# Mutating an Antibody Fv Against a HicA Toxin

The target is a bacterial addiction module toxin of the HicA family.

Target sequence: MPSIPRRVIEASLLIKGFVKEDGTHHCYFHHEYKGKRTGSYTYTSHGSGFKEYDDNLLNQMKKQLRLKRFGEVRDLLKCPMTKDLYNEKLREDGLID

Starting Fv, with each chain numbered sequentially: VH: QVQLVQSGAEVKKPGASVKVSCKAFGYTFTDDLIHWVRQAPGQGLEWVGWIRPSSGRTKYAQKFQGRVTMTRDTSISTAYMELSRLRSDDTAVYYCARFANLGDSYALDVWGQGTMVTVSS VL: DIQMTQSPSSVSASVGDRVTIACRASQDILNYLNWYQQRPGKAPQLLIYAASRLQSGVPSRFSGSGSGTDFTLTINSLQPEDFATYYCQQILEYPLTFGGGTKLEIK

Structure prediction before any mutation:
């Protein structure tokens, strides 16, 4: 599958209800629902070696994002998974109300 | 403080049903999931399922699907677990526990005292 | 399903000892692992969540480490009240599963 640029990942996460938290070596994105962290998260790494995310790097995000299938990672980080559809997946898992 | 208080021990015959209650104190009952976990004598812990008190939504372990029903009454901050068609291997202590968001993750942070259910002929 | 394997199944130790208990997941669970203590005849109690975070009110002699598939609970300077069975639990995927337990006996 084509890689996804880091800047696209970061922008999509912000649109999908994630809140950015900058760190020294990583930029963390924590999912929030009604102003409260849900425990779903991921991070991107600073540096030139992480400008593009291939299938291996994206697959590491799957469990952090509480997703069951790799295809859902790409759906979230690009399309068609909306903020509301992602929230519904977490609701089915009891992570939000 | 925060406390879950369960109904008393039960002795049942095979084929009967049992309904265990779990009353919450010291927090907003509708905020967090209530999980049910059982422990057969001398054995480990086994997850049965959960209920979301605000909506009544449930999820059950496949092993119990069709035999377990979890309900709640938010007016008295009480969760219930009913297990039907009891077998001798359902003999266990049944715990309720609050599944709380502790910031970045979740855990069963408050447990009821347990309800012994004995199934014998 | 994700299987959680604990080792050892039991351990005997003296007051003041350092004890480690291992928990292995059958697949990568990141840090979605909790530790519980169950004293004889009592309900379990939360010790550690997110693999390494100490629950409020738990003595600092308890610590957790690990990520992925291999996790460790450590008790520094074992006390008499630490006589109990310890369980790990993964919370990544349903059904939620516990390790088989490690019984800690005080010599």
């Amino acid at each position: 599958m084509p890689s996804i640029p880091r800047r696209v990942i970061e922008a999509s996460l912000l649109i999908k209800g994630f809140v950015k938290e900058d760190g020294t070596h990583h930029c963390y994105f924590h999912h929030e629902y009604k102003g409260k962290r849900t425990g779903s998260y991921t991070y991107t790494s600073h540096g030139s070696g992480f400008k593009e995310y291939d299938d291996n790097l994206l697959n590491q995000m799957k469990k952090q994002l509480r997703l069951k299938r790799f295809g859902e990672v790409r759906d979230l980080l690009k399309c068609p998974m909306t903020k509301d559809l992602y929230n519904e997946k977490l609701r089915e898992d009891g992570l939000i109300d | 403080q925060v406390q879950l208080v369960q109904s008393g021990a039960e002795v049942k015959k095979p084929g009967a049903s049992v309904k265990v209650s779990c009353k919450a104190f010291g927090y907003t009952f509708t905020d967090d999931l209530i999980h049910w976990v059982r422990q057969a004598p001398g054995q480990g812990l086994e997850w049965v399922g959960w209920i979301r008190p605000s909506s009544g939504r449930t999820k059950y372990a496949q092993k119990f699907q069709g035999r377990v029903t979890m309900t709640r009454d938010t007016s008295i901050s009480t969760a219930y677990m009913e297990l039907s068609r009891l077998r001798s291997d359902d003999t266990a202590v049944y715990y309720c526990a609050r599944f709380a968001n502790l910031g970045d993750s979740y855990a069963l942070d408050v447990w009821g005292q347990g309800t012994m259910v004995t199934v014998s002929s | 399903d994700i299987q959680m394997t604990q080792s050892p199944s039991s351990v005997s130790a003296s007051v003041g000892d350092r004890v480690t208990i291992a928990c292995r997941a059958s697949q990568d669970i990141l840090n979605y692992l909790n530790w519980y203590q169950q004293r004889p005849g009592k309900a379990p109690q939360l010790l550690i969540y997110a693999a390494s975070r100490l629950q409020s009110g738990v003595p600092s002699r308890f610590s957790g480490s690990g990520s992925g598939t291999d996790f460790t609970l450590t008790i520094n300077s074992l006390q008499p009240e630490d006589f109990a069975t310890y369980y790990c639990q993964q919370i990544l995927e349903y059904p939620l599963t516990f390790g088989g337990g490690t019984k800690l006996e005080i010599k």

All structures and binding outcomes here are computational estimates, and none has been measured.

## The light CDR1 and the heavy CDR2 and CDR3

Trial 1 makes the mutation light Y32Q in the starting design, our first reference. The tyrosine hydrogen bonds to the backbone of target G39 and Q64 and rests against target R66. The mutant complex is predicted to be looser than that of the reference. No reliable pose emerges, but glutamine may be too short to replace the tyrosine's contacts.

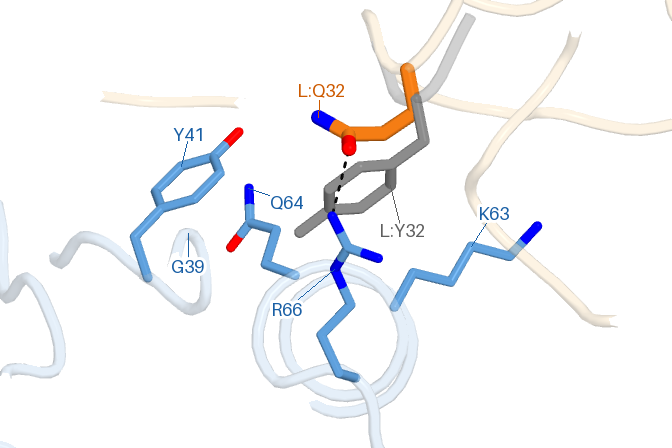
Light Y32Q, with the old side chain in gray, the new one in orange, and target G39, Y41, K63, Q64 and R66 in blue. Each close-up shows one of several predicted models, with close polar atoms joined by dashes; only those that persist from model to model count as bonds in the text.

Trial 2 tests heavy N101T, replacing an asparagine that hydrogen bonds to the backbone of target R37. Carrying threonine, the binder is greatly impaired in predicted binding, so the reference stands. The new contacts are uncertain; a shorter, branched side chain plausibly misses that bond.

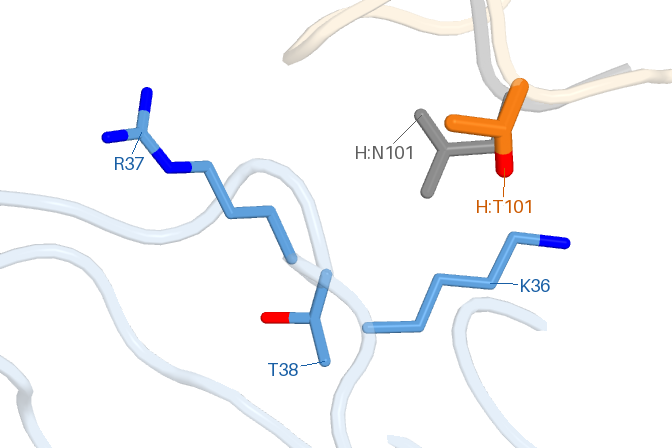
Heavy N101T, overlaid on the reference pose, with target K36, R37 and T38.

Trial 3 introduces heavy R52Q. The arginine hydrogen bonds to the backbone of target G94 and I96, and lies against target D97 in a salt bridge. For modelled binding, the mutation is highly beneficial, and this variant becomes the reference.

Glutamine instead hydrogen bonds to both the backbone and side chain of target R91. Heavy L33, R57 and N101 gain contacts with target D97, E92 and K36, respectively, while heavy D104 loses its salt bridge to target R37 and heavy Y106 releases target L95. The smaller, neutral residue may let the heavy chain settle more favorably overall.

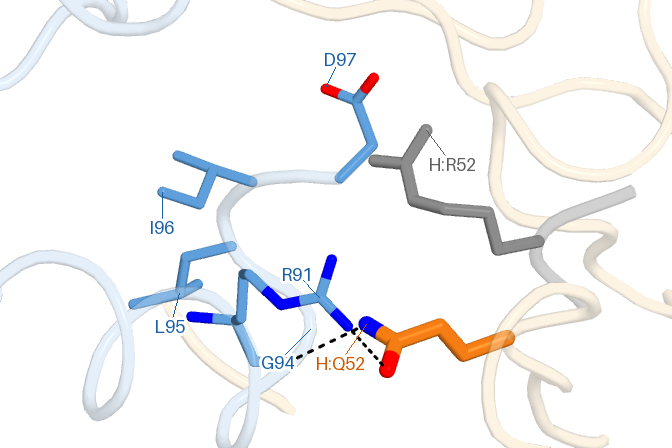
Heavy R52Q with target R91, G94, L95, I96 and D97.

Trial 4 examines light L30I, where leucine sits against target K63 and Q64. In the prediction, the mutation leaves the binder much less sticky toward the target, and leucine stays. The pose is unresolved, although branching nearer the backbone could spoil the fit.

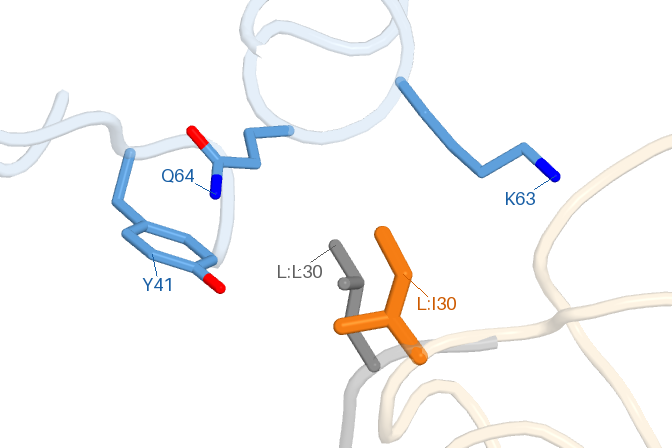
Light L30I with target Y41, K63 and Q64.

Trial 5 makes heavy S54Y at a serine that only grazes target R91. Introduced into the reference, it is a large setback for computed binding. The variant cannot be placed reliably; perhaps there is too little room for an aromatic ring.

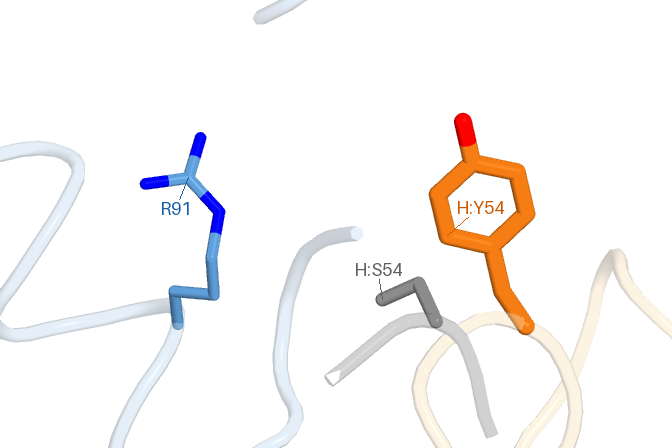
Heavy S54Y beside target R91.

Trial 6 tests light Y32R. The tyrosine now hydrogen bonds to the backbone of target G39 and leans on target G39 and R66. Set against the reference, the variant is predicted to be a stronger binder, and it is carried forward.

Arginine hydrogen bonds to the backbone of target K63 and Q64 and lies along target R66 despite their like charges. Elsewhere, heavy Q52 moves from target R91 to I96 and D97, and heavy S54 also bonds to target D97. Arginine probably suits this backbone because it offers more reach and more hydrogen bond donors than the glutamine of trial 1.

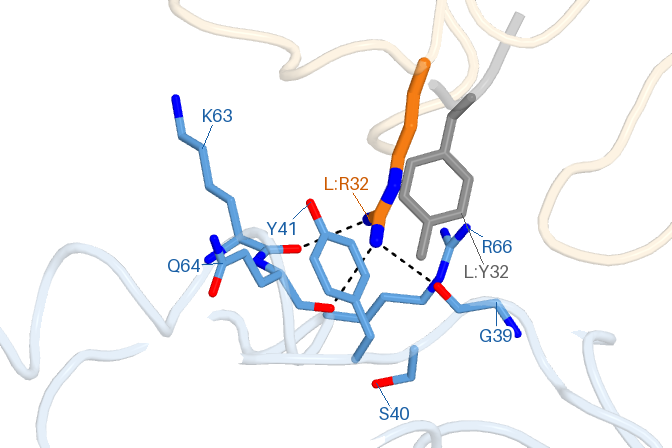
Light Y32R with target G39, S40, Y41, K63, Q64 and R66.

## The heavy chain at target R37, T38 and R91

Trial 7 introduces heavy D104T. In the current reference, the aspartate again forms a salt bridge with target R37. The complex is expected to be far looser with threonine, which is discarded. No dependable structure results, but losing the negative charge is a likely cause.

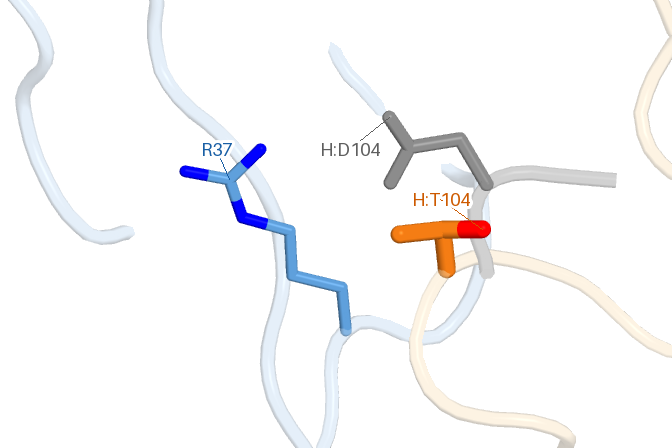
Heavy D104T beside target R37.

Trial 8 makes heavy N101E at the asparagine bonded to the backbone of target R37. With glutamate, predicted binding is severely impaired, and asparagine is retained. The new contacts are unknown. Since threonine also fares poorly, the site seems to need asparagine's particular length and amide group, even with a positive target residue nearby.

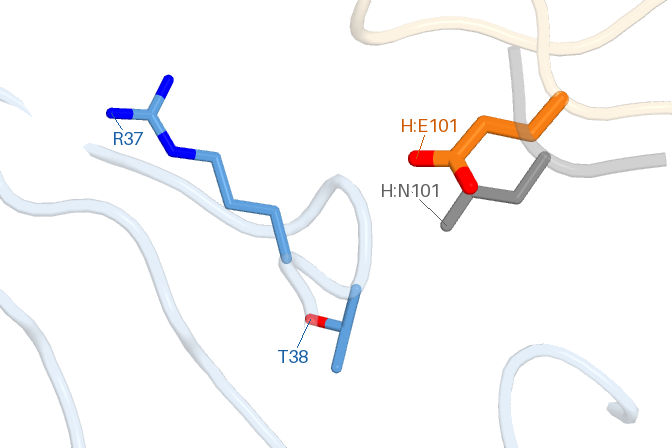
Heavy N101E with target R37 and T38.

Trial 9 tests heavy D104P, again replacing the salt bridge partner of target R37. The mutation is strongly detrimental to computed binding and is dropped. Its pose is uncertain, but proline, like threonine, removes the charge, and it may also distort the loop.

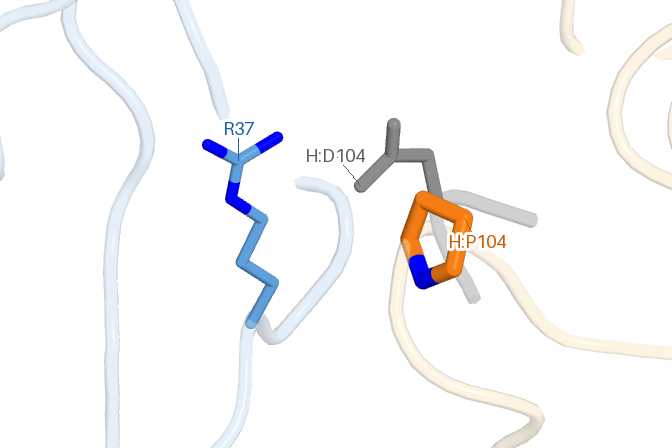
Heavy D104P beside target R37.

Trial 10 examines heavy R57Y, where arginine lies against target R91. Tyrosine is predicted to make the binder far less sticky, so the reference is unchanged. The model settles on no clear arrangement; a rigid ring may fit less readily than a flexible chain.

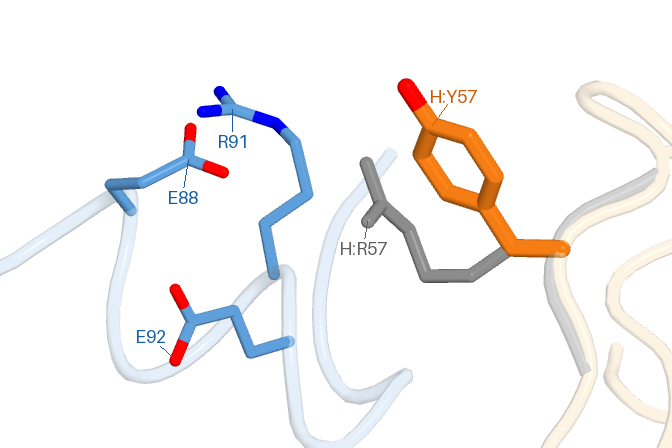
Heavy R57Y, overlaid on the reference pose, with target E88, R91 and E92.

Trial 11 introduces heavy Y106G. The tyrosine hydrogen bonds to the backbone of target T38 and nestles against target T38 and L95. The mutation is a major setback for modelled binding and is not kept. No trustworthy pose is available, but glycine presumably forfeits the ring's packing and loosens the loop.

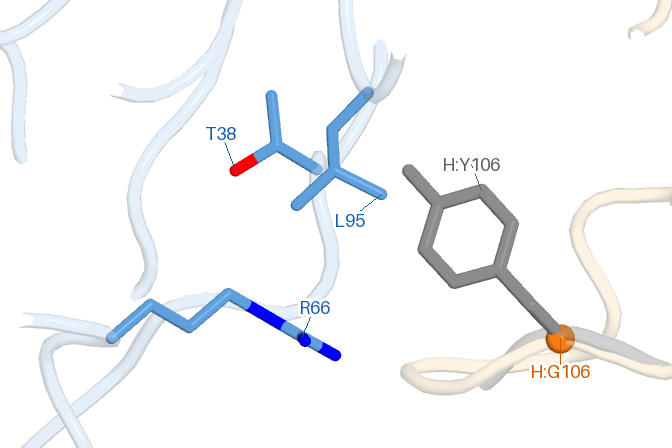
Heavy Y106G, overlaid on the reference pose, with target T38, R66 and L95.

Trial 12 makes heavy R57D at the arginine resting on target R91. Compared with the reference, this variant is expected to be a much weaker binder, and arginine remains. Its contacts cannot be assigned. Both aspartate and tyrosine remove a long, positive side chain near target E88 and E92, which suggests that reach or charge matters here.

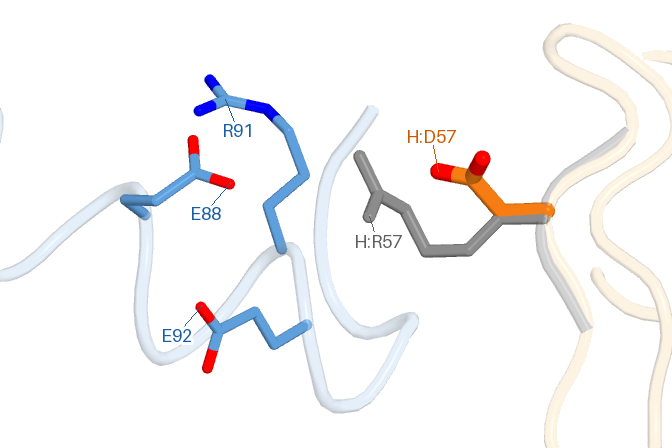
Heavy R57D, overlaid on the reference pose, with target E88, R91 and E92.

## The surfaces around target K63 and E92

Trial 13 tests light L92Q, replacing a leucine that touches target K63. The resulting complex is predicted to be tighter, and the variant becomes the reference.

Glutamine keeps that packing and adds a hydrogen bond to the backbone of target K63. The backbones of light Q92 and I91 both bond to target R66, while light D28 and heavy D104 gain packing against target K63 and R37, respectively. The amide probably helps by engaging a polar backbone group that leucine cannot satisfy.

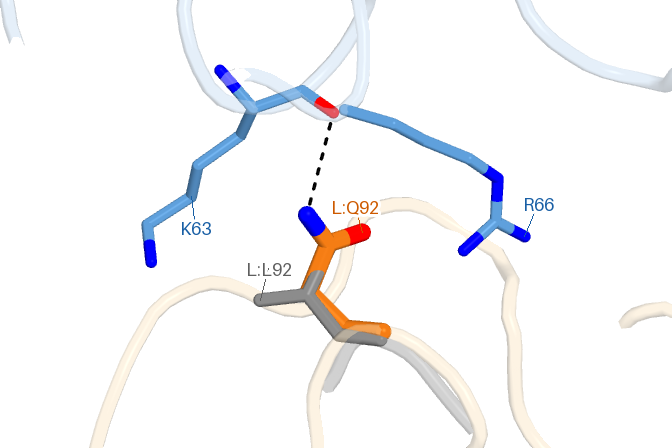
Light L92Q with target K63 and R66.

Trial 14 introduces heavy K59N at a lysine that merely brushes target E92 and D93. Carrying asparagine, the binder is badly impaired in computed binding, so lysine is kept.

Asparagine makes no consistent contact with the target. Heavy R57 gains a salt bridge to target E88, among other new contacts, but heavy D104 loses its bridge to target R37, and heavy Y106 loses its bonds to the backbone of target T38 and L95. The lysine's attraction to the acidic patch may help orient the whole heavy chain.

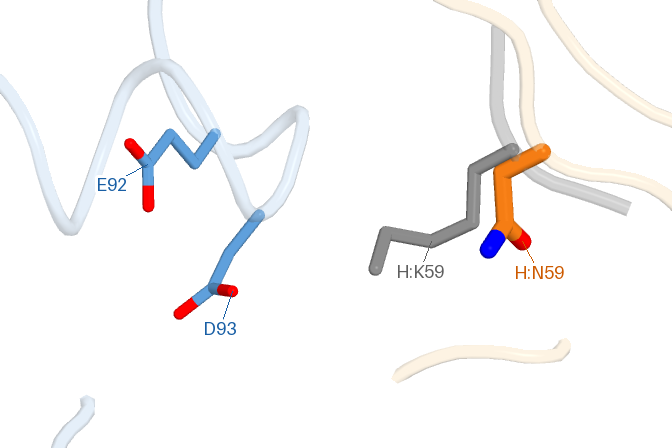
Heavy K59N with target E92 and D93.

Trial 15 makes light Q92R. The glutamine touches target K63, bonds to its backbone, and uses its own backbone to bond to target R66. For predicted binding, arginine is very detrimental, and the reference holds. The geometry is undetermined, but a larger, positive residue could be crowded or repelled by those two basic neighbors.

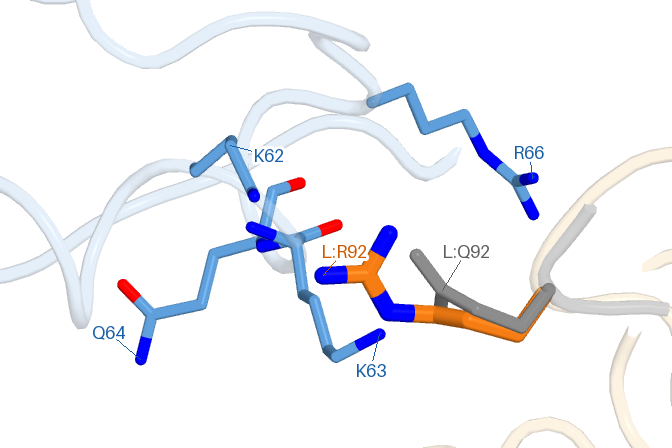
Light Q92R, overlaid on the reference pose, with target K62, K63, Q64 and R66.

Trial 16 repeats light L30I in the present reference, where leucine contacts target Y41, K63 and Q64. The mutation renders the modelled binder less sticky toward the target and is set aside. Isoleucine touches the same residues, so the contacts do not explain the loss, though its direction agrees with trial 4.

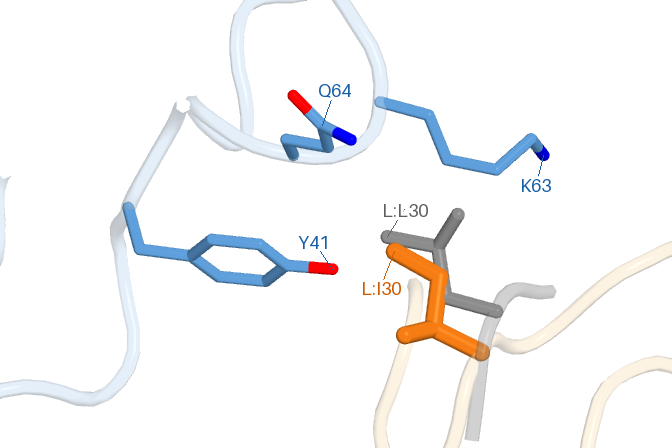
Light L30I with target Y41, K63 and Q64.

## The whole interface

The best design comes from trial 13 and combines heavy R52Q with light Y32R/L92Q. It is predicted to bind far better than the starting Fv, with a confidently modelled interface.

Final sequence: VH: QVQLVQSGAEVKKPGASVKVSCKAFGYTFTDDLIHWVRQAPGQGLEWVGWIQPSSGRTKYAQKFQGRVTMTRDTSISTAYMELSRLRSDDTAVYYCARFANLGDSYALDVWGQGTMVTVSS VL: DIQMTQSPSSVSASVGDRVTIACRASQDILNRLNWYQQRPGKAPQLLIYAASRLQSGVPSRFSGSGSGTDFTLTINSLQPEDFATYYCQQIQEYPLTFGGGTKLEIK

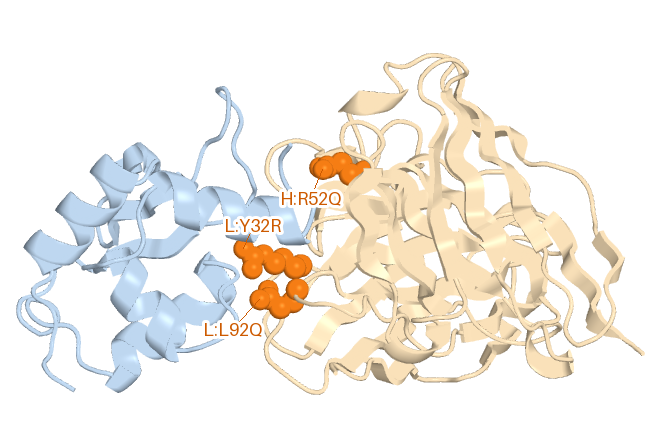
The final complex, with the target in pale blue, the binder in pale orange and the mutated side chains as orange spheres.

The predictions favor a binder that hydrogen bonds to the target's backbone. On the light chain, this means a long donor, arginine, at position 32 and a neutral amide at 92, both near target K63, with leucine packing alongside at 30. On the heavy chain, they favor glutamine at 52 near the target's C-terminus, asparagine at 101 and aspartate at 104 for target R37, and tyrosine at 106 against target T38 and L95. Long, positive residues are preferred at heavy 57 and 59, near target E88, E92 and D93.

The predictions argue against tyrosine at heavy 54, isoleucine at light 30, glutamine at light 32 and arginine at light 92. They also disfavor giving up the amide, charge or ring of the three heavy CDR3 contacts, or assuming that a residue with little direct contact, such as heavy K59, is free to change.